The target is 8-oxo-dGTP diphosphatase from Gammaproteobacteria.

Target sequence: MRIPVAVGVVFNEHGQVLVAKRLAHQHQGDCWEFPGGKIEPHENEGQALRRELFEEVGIVVTHHEAWMKVDHDYDDKSVCLIVHKITGFSGEPVGCEGQEVKWVLPSALLSLPFPMANHRIVNALQSSLTSD

Starting minibinder sequence: SEEEKRRIHKELLRELFEIIEALLAAFEKAKITGSLKDVEEVMRKFEEVKAKYRREAEAGKLSEKQIEVFEVLARQIEEAERRQKAEFYRARQ

Folding the sequences together gives this model.
């Protein structure tokens, strides 16, 4: 039984992706992450994705594509990251809860600390670059 | 309290999100009907959410950062409505 989590990899016109820094008091604080959150019982993937990206980083998602899923087991819970590429949005990102946000080239993601589950996303972004 | 301010802020953000979802749906419907009537209704509801926000802010129930964030997001909704409306008229030429 895995908890479904919607995750958005947001691309800008410069090929950079959006990352947010977890607040220091949160689980795995000081790590970077892709914006997202748990899918609520009444939501589908798209609804959760649009809601979480607006609530966390203040953007209005207009286009997204399902991309990959990452299963991950923590000591106290298991999650499934349902990852979408966000290729259409409006608004300028802002940390709606006070968190730092920034645009980072995919190659530069390798130098940032991410939670283990996000490493698969980071690595997949490197392979996508070489395949294009 | 900070916990209360965070709860109020999150509630207002959720209400703004509901406005966005309703707005996008209203524009999709307008493509079929040729009428912006539902969009106008959503924008009236948006004014109600902004009025609620102003009351909470004036009552000191939101931090300066939370006020700044809300103002930014409200402006982005207005911009999105303007863009979609322009697109609607362009498609009808």
């Amino acid at each position: 039984m895995r908890i479904p989590v919607a995750v958005g990899v947001v691309f800008n016109e410069h090929g950079q992706v959006l990352v947010a820094k977890r607040l220091a008091h949160q689980h795995q604080g000081d790590c970077w992450e892709f914006p997202g959150g748990k899918i609520e019982p009444h939501e589908n993937e798209g609804q959760a994705l649009r809601r979480e990206l607006f609530e966390e980083v203040g953007i209005v998602v207009t286009h997204h594509e399902a991309w990959m899923k990452v299963d991950h087991d923590y000591d106290d819970k298991s999650v499934c990251l349902i990852v979408h590429k966000i290729t259409g949005f409006s608004g300028e990102p802002v940390g709606c809860e006070g968190q730092e946000v920034k645009w980072v080239l995919p190659s530069a993601l390798l130098s940032l600390p991410f939670p283990m589950a996000n490493h698969r996303i980071v690595n997949a972004l490197q392979s996508s670059l070489t395949s294009d | 309290s900070e916990e209360e301010k965070r709860r109020i802020h999150k509630e207002l953000l959720r209400e703004l999100f509901e406005i966005i979802e309703a707005l996008l749906a209203a524009f999709e419907k307008a493509k079929i009907t040729g009428s912006l009537k539902d969009v106008e209704e959503v924008m009236r509801k948006f004014e109600e959410v902004k009025a609620k926000y102003r009351r909470e802010a004036e009552a000191g129930k939101l931090s300066e950062k939370q006020i700044e964030v809300f103002e930014v997001l409200a402006r982005q909704i207005e911009e999105a409505e303007r863009r979609q409306k322009a697109e609607f008229y362009r498609a009808r030429q």

All structures and effects described here are predicted by a model, and none has been checked by experiment.

## Round 1: Position 20

The swap is Ile20Thr, in the binder's first helix, where isoleucine rests against the target's Phe54 and Val60. Computed binding goes up sharply, and this variant becomes the working design.

Threonine touches the same residues, so the contacts alone do not explain the gain. Its smaller side chain may let the helix sit more comfortably on this hydrophobic patch.

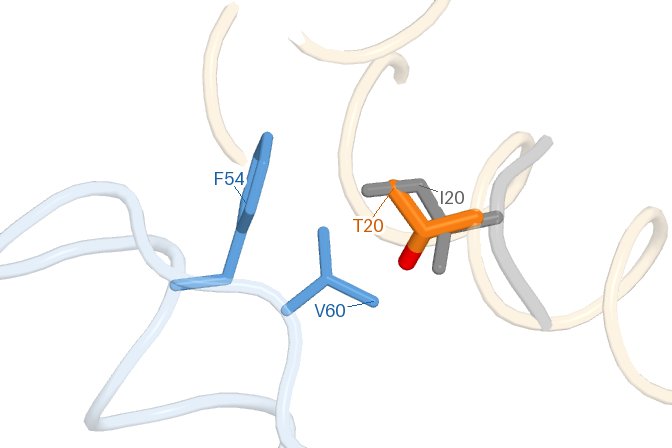
Ile20Thr beside target Phe54 and Val60, with the old side chain gray, the new one orange and target residues blue. Throughout, dashed lines are the polar contacts of just the one model drawn; a bond that most other predictions lack is treated as absent in the text.

## Round 2: Positions 17 and 76

This round tries Phe17Asp + Gln76Trp. Phe17, in the first helix, lies against target Arg50, Arg51 and Phe54. Gln76, in the third, contacts target Gly91 and hydrogen-bonds to the backbone of Glu92. Computed binding goes down steeply, and the working design stays as it is.

The model cannot place this variant reliably, so its contacts are unknown. Aspartate might bury a charge beside Phe54, or tryptophan might crowd the target's loops, but their effects cannot be separated.

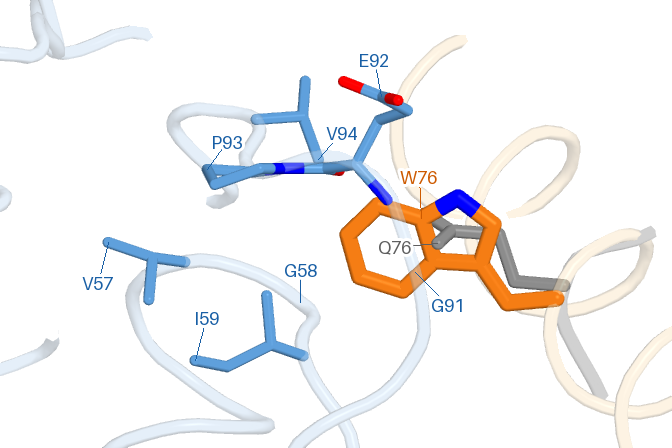
Gln76Trp laid onto the earlier design's pose, near target Gly58, Gly91 and Glu92.

## Round 3: Position 83

Arg83Asp replaces a third-helix arginine that has no lasting contact with the target. Computed binding goes up, and the swap is carried forward.

Aspartate hydrogen-bonds to target Ser90, which plausibly anchors this end of the helix. Elsewhere, binder Leu24 gains contact with target Thr62 and binder Ala80 with Val60, while binder His9 and Leu13 lose target Cys96. The gain may partly reflect this resettling.

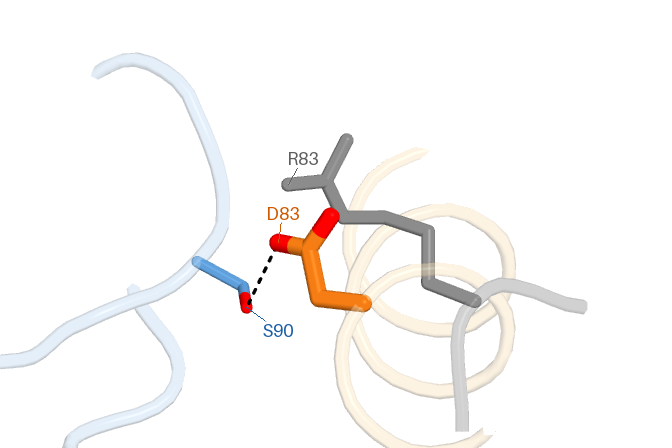
Arg83Asp beside target Ser90.

## Round 4: Positions 76 and 79

Gln76Asn + Glu79Ala alters the third helix. In the working design, Gln76 hydrogen-bonds to the backbone of target Gly58 and Glu92 and lies against Gly91, while Glu79 only grazes Ser90 and Gly91. The pair makes computed binding go up and joins the working design.

Asparagine keeps the hydrogen bonds and also nestles against Glu92, while alanine remains peripheral. Binder His9 and Leu13 regain target Cys96, and binder Leu24 shifts from target Thr62 to Val60. A shorter amide may draw the helix closer to the loops, though removing the glutamate could also contribute.

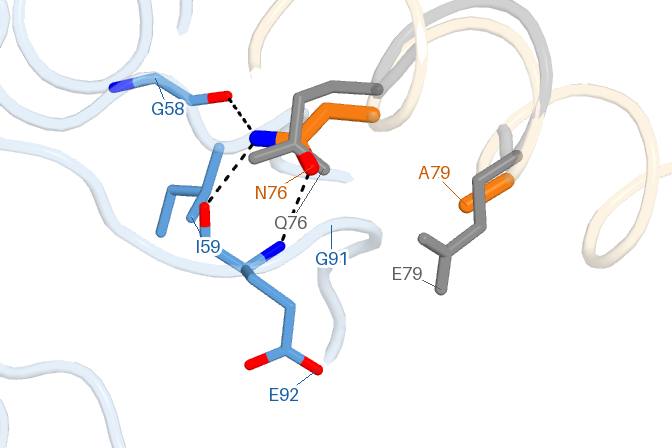
Gln76Asn + Glu79Ala near target Gly58, Ile59, Gly91 and Glu92.

## Round 5: Positions 10 and 84

The swaps are Lys10Glu + Gln84Leu. Lys10, in the first helix, has no persistent target partner, and Gln84, in the third, brushes target Thr62. Computed binding holds steady, and neither swap is kept.

Glutamate finds no partner either. Leucine settles against Thr62, but binder Leu24 loses target Val60, so the changes may offset each other.

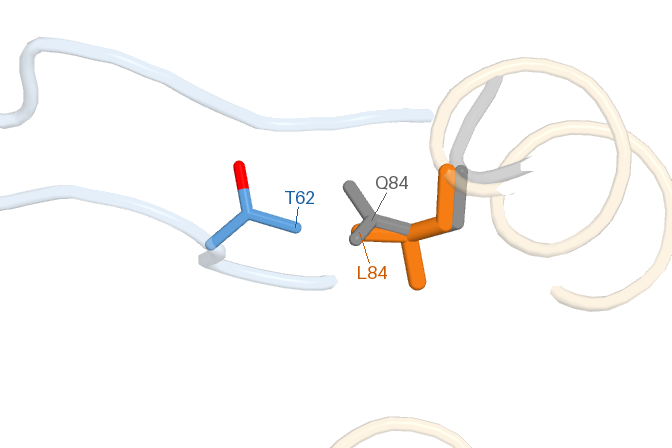
Gln84Leu beside target Thr62.

## Round 6: Position 77

Ile77Val shortens a third-helix side chain that touches target Phe54. There is little change in computed binding, so isoleucine stays.

Valine no longer reaches the target consistently, which suggests that this contact with Phe54 contributes little.

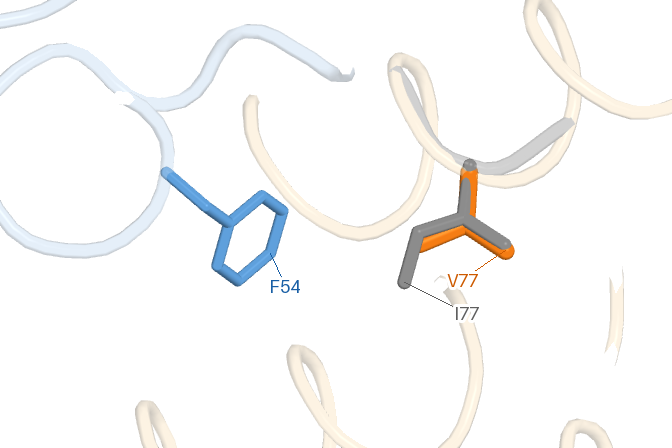
Ile77Val near target Phe54.

## Round 7: Positions 9 and 24

His9Thr + Leu24Gln changes the first helix, where His9 hydrogen-bonds to the backbone of target Cys96 and Leu24 leans on Val60. Computed binding stays level, and the pair is set aside.

Threonine loses touch with the target, while glutamine hydrogen-bonds to the backbone of target Val61. Binder Leu13 moves from target Cys96 to Phe54 and Glu55. The new interactions may compensate for the old.

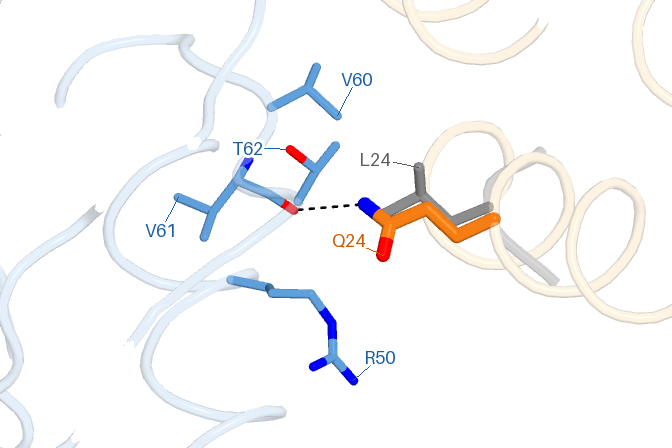
Leu24Gln near target Arg50, Val60, Val61 and Thr62.

## Round 8: Position 17

Phe17Arg replaces the ring lying across Arg50, Arg51 and Phe54 of the target's helix. The result is no real change in computed binding, and Phe17 remains.

Arginine lies along Arg51, Phe54 and Glu55, forming a salt bridge with the glutamate. Meanwhile, binder Glu21 loses its contact and salt bridge with target Arg50. Trading one charge pair for another may explain the even result.

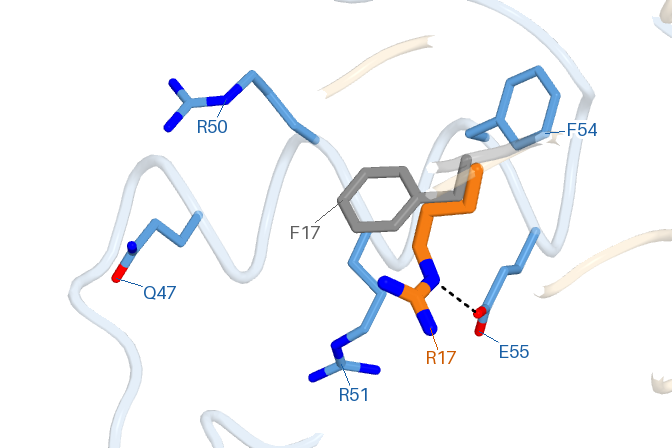
Phe17Arg near target Arg50, Arg51, Phe54 and Glu55.

## Round 9: Positions 17 and 80

In Phe17Gln + Ala80Tyr, the outgoing phenylalanine touches target Arg50, Arg51 and Phe54, and the third-helix alanine touches Val60. Computed binding is about the same, leaving the working design unchanged.

Glutamine keeps Arg51 and Phe54, while tyrosine spreads over Val60, Thr62 and Ser90. Binder Leu24 turns from target Val60 to Arg50, against which binder Glu21 no longer packs. The surface seems to have room for a ring at position 80, though this pair gains nothing overall.

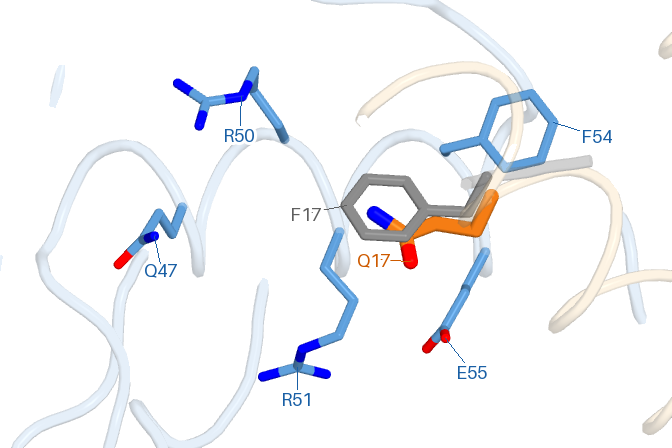
Phe17Gln near target Arg50, Arg51 and Phe54.

## Round 10: Positions 17 and 87

Phe17His + Glu87Leu changes the ring against target Arg50, Arg51 and Phe54, along with a third-helix glutamate that skims target His63. Computed binding hardly moves, and both swaps are dropped.

Histidine retains Arg51 and Phe54, and leucine makes no stable contact. As with arginine and glutamine, covering these target residues may be enough at position 17.

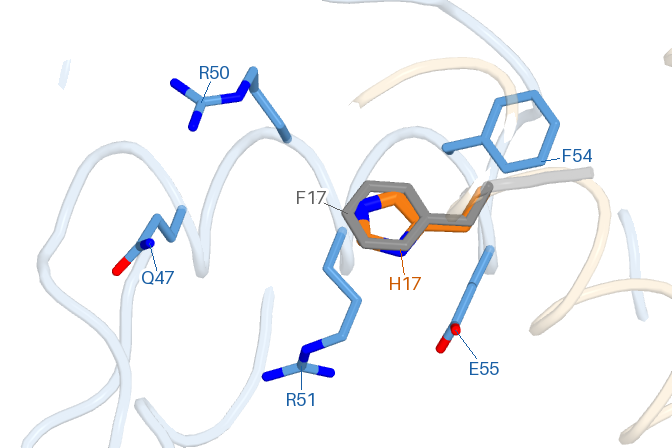
Phe17His near target Arg50, Arg51 and Phe54.

## Round 11: Position 80

Ala80Asn puts an amide where a methyl group meets target Val60. This leaves computed binding essentially unchanged, so alanine stays.

Asparagine keeps Val60 and hydrogen-bonds to target Ser90, while binder Leu24 again moves from Val60 to Arg50. The new bond may only repay the cost of taking the amide out of water.

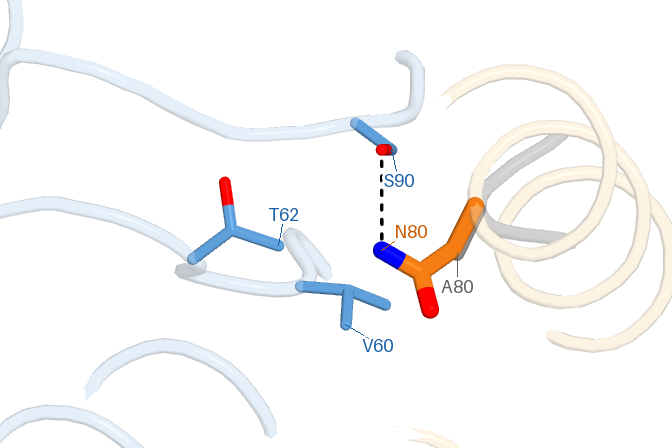
Ala80Asn near target Val60, Thr62 and Ser90.

## Round 12: Position 24

Leu24Met exchanges the branched side chain against target Val60 for a flexible one. No clear shift in computed binding follows, and leucine is retained.

Methionine only skirts target Val60 and Thr62, and binder Glu21 stops packing against target Arg50. Close packing at position 24 appears dispensable.

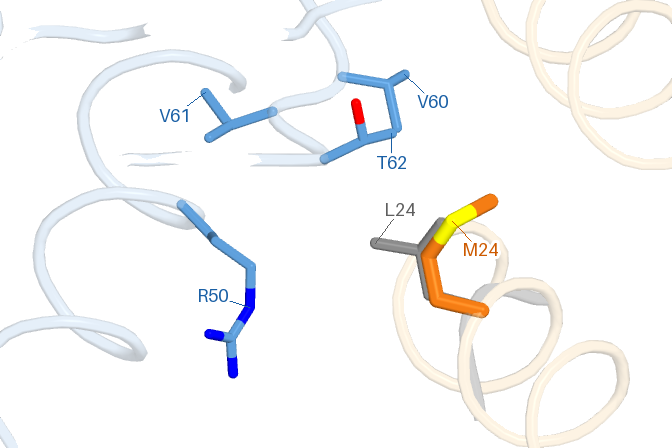
Leu24Met near target Arg50, Val60, Val61 and Thr62.

## Round 13: Position 20

Thr20Ala trims the residue that meets target Phe54 and Val60. Computed binding is much as before, and threonine stays in the working design.

Alanine touches only Val60. Since it does about as well without a hydroxyl, the gain in round 1 probably comes from shedding isoleucine's bulk.

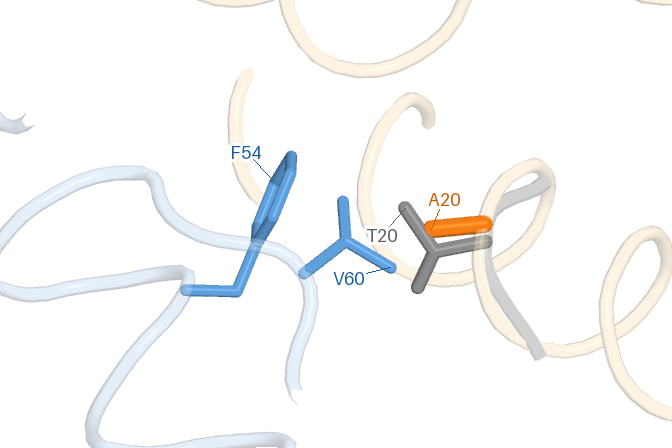
Thr20Ala near target Phe54 and Val60.

## Round 14: Position 79

Ala79Tyr enlarges a residue in faint contact with target Ser90 and Gly91. Computed binding neither rises nor falls appreciably, so the swap is not adopted.

Tyrosine is just as marginal, suggesting that this position lies too far toward the rim for extra size to help.

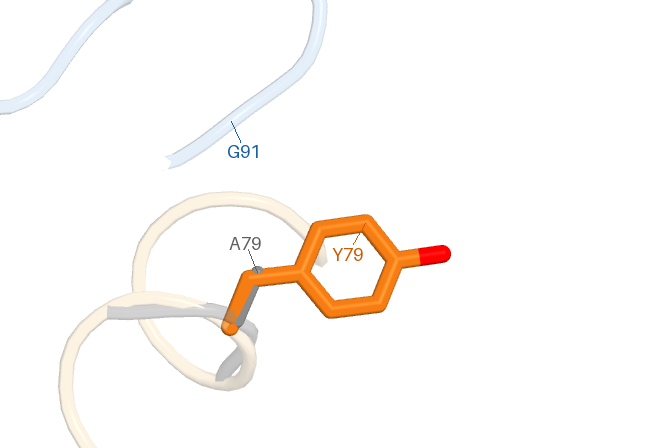
Ala79Tyr near target Gly91.

## Round 15: Position 73

Leu73Phe changes a third-helix residue seated among target Phe54, Gly58 and Cys96. Computed binding remains flat, and leucine keeps its place.

The ring retains those neighbors and adds target Glu55, Val57 and Val94, while binder Leu13 loses Cys96. Leucine may already fill the useful space.

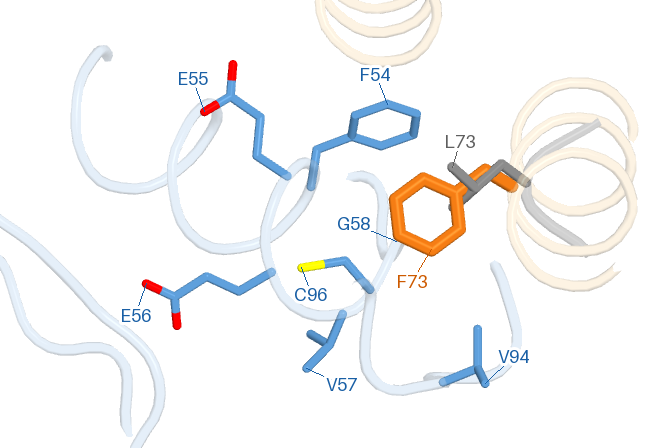
Leu73Phe among target Phe54, Glu55, Val57, Gly58, Val94 and Cys96.

## Round 16: Positions 17 and 73

Phe17Met + Leu73Ser replaces the ring against target Arg50, Arg51 and Phe54 and the leucine against Phe54, Gly58 and Cys96. Computed binding goes down, and the pair is discarded.

Methionine keeps Arg51 and Phe54, but serine touches only Phe54, and binder His9 and Leu13 both lose Cys96. Because position 17 tolerates other residues with similar contacts, lost hydrophobic bulk at 73 is the likelier cause, although neither swap is tried alone.

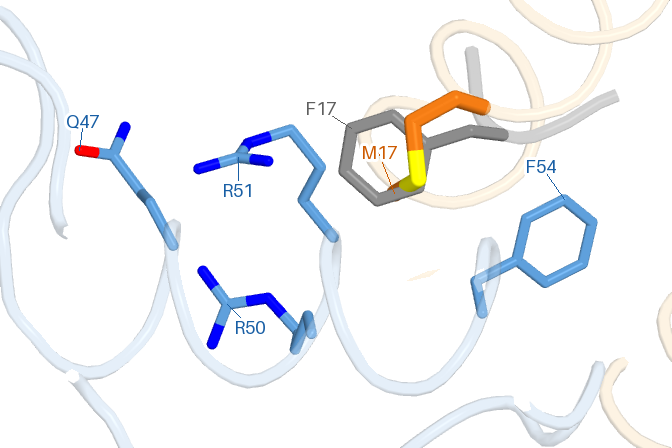
Phe17Met near target Gln47, Arg50, Arg51 and Phe54.

## What the target asks of a binder

The best design comes from round 4 and carries Ile20Thr + Gln76Asn + Glu79Ala + Arg83Asp. Its computed binding is far above that of the start, and its interface is predicted with confidence.

Final sequence: SEEEKRRIHKELLRELFEITEALLAAFEKAKITGSLKDVEEVMRKFEEVKAKYRREAEAGKLSEKQIEVFEVLARNIEAAERDQKAEFYRARQ

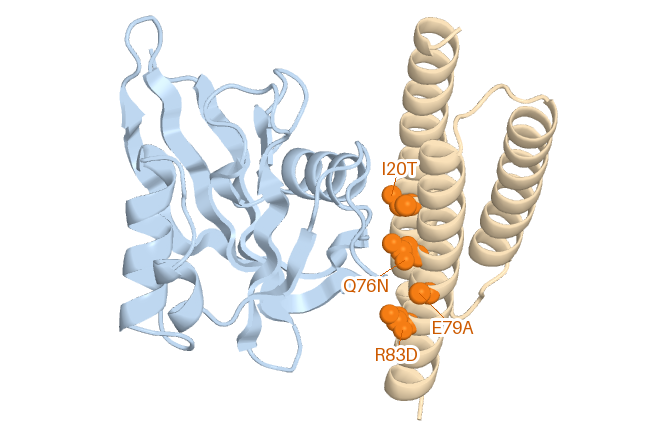
The whole final complex, with the target pale blue, the binder pale orange and side chains that differ from the start as orange spheres.

The predictions favor a binder that surrounds target Phe54 using positions 16, 17, 20, 73 and 77. Position 20 does best with a small side chain, threonine or alanine, and position 73 with a substantial hydrophobic one, leucine or phenylalanine. Position 17 accepts varied side chains that cover target Arg51 and Phe54.

Around this core, the predictions favor polar anchors: a compact amide at 76 for the backbone of target Gly58 and Glu92, and aspartate at 83 for Ser90. Binder Glu21 pairs with target Arg50, and binder His9, Leu13 and Val69 meet target Cys96. The substitutions tried at 24, 80, 84 and 87 bring no further predicted gain, even when they add contacts.

The predictions argue against isoleucine at 20 and against the combinations Phe17Asp + Gln76Trp and Phe17Met + Leu73Ser. By inference, a design should avoid crowding the target's hydrophobic patch or its loops, while keeping the space beside Phe54 and Cys96 filled.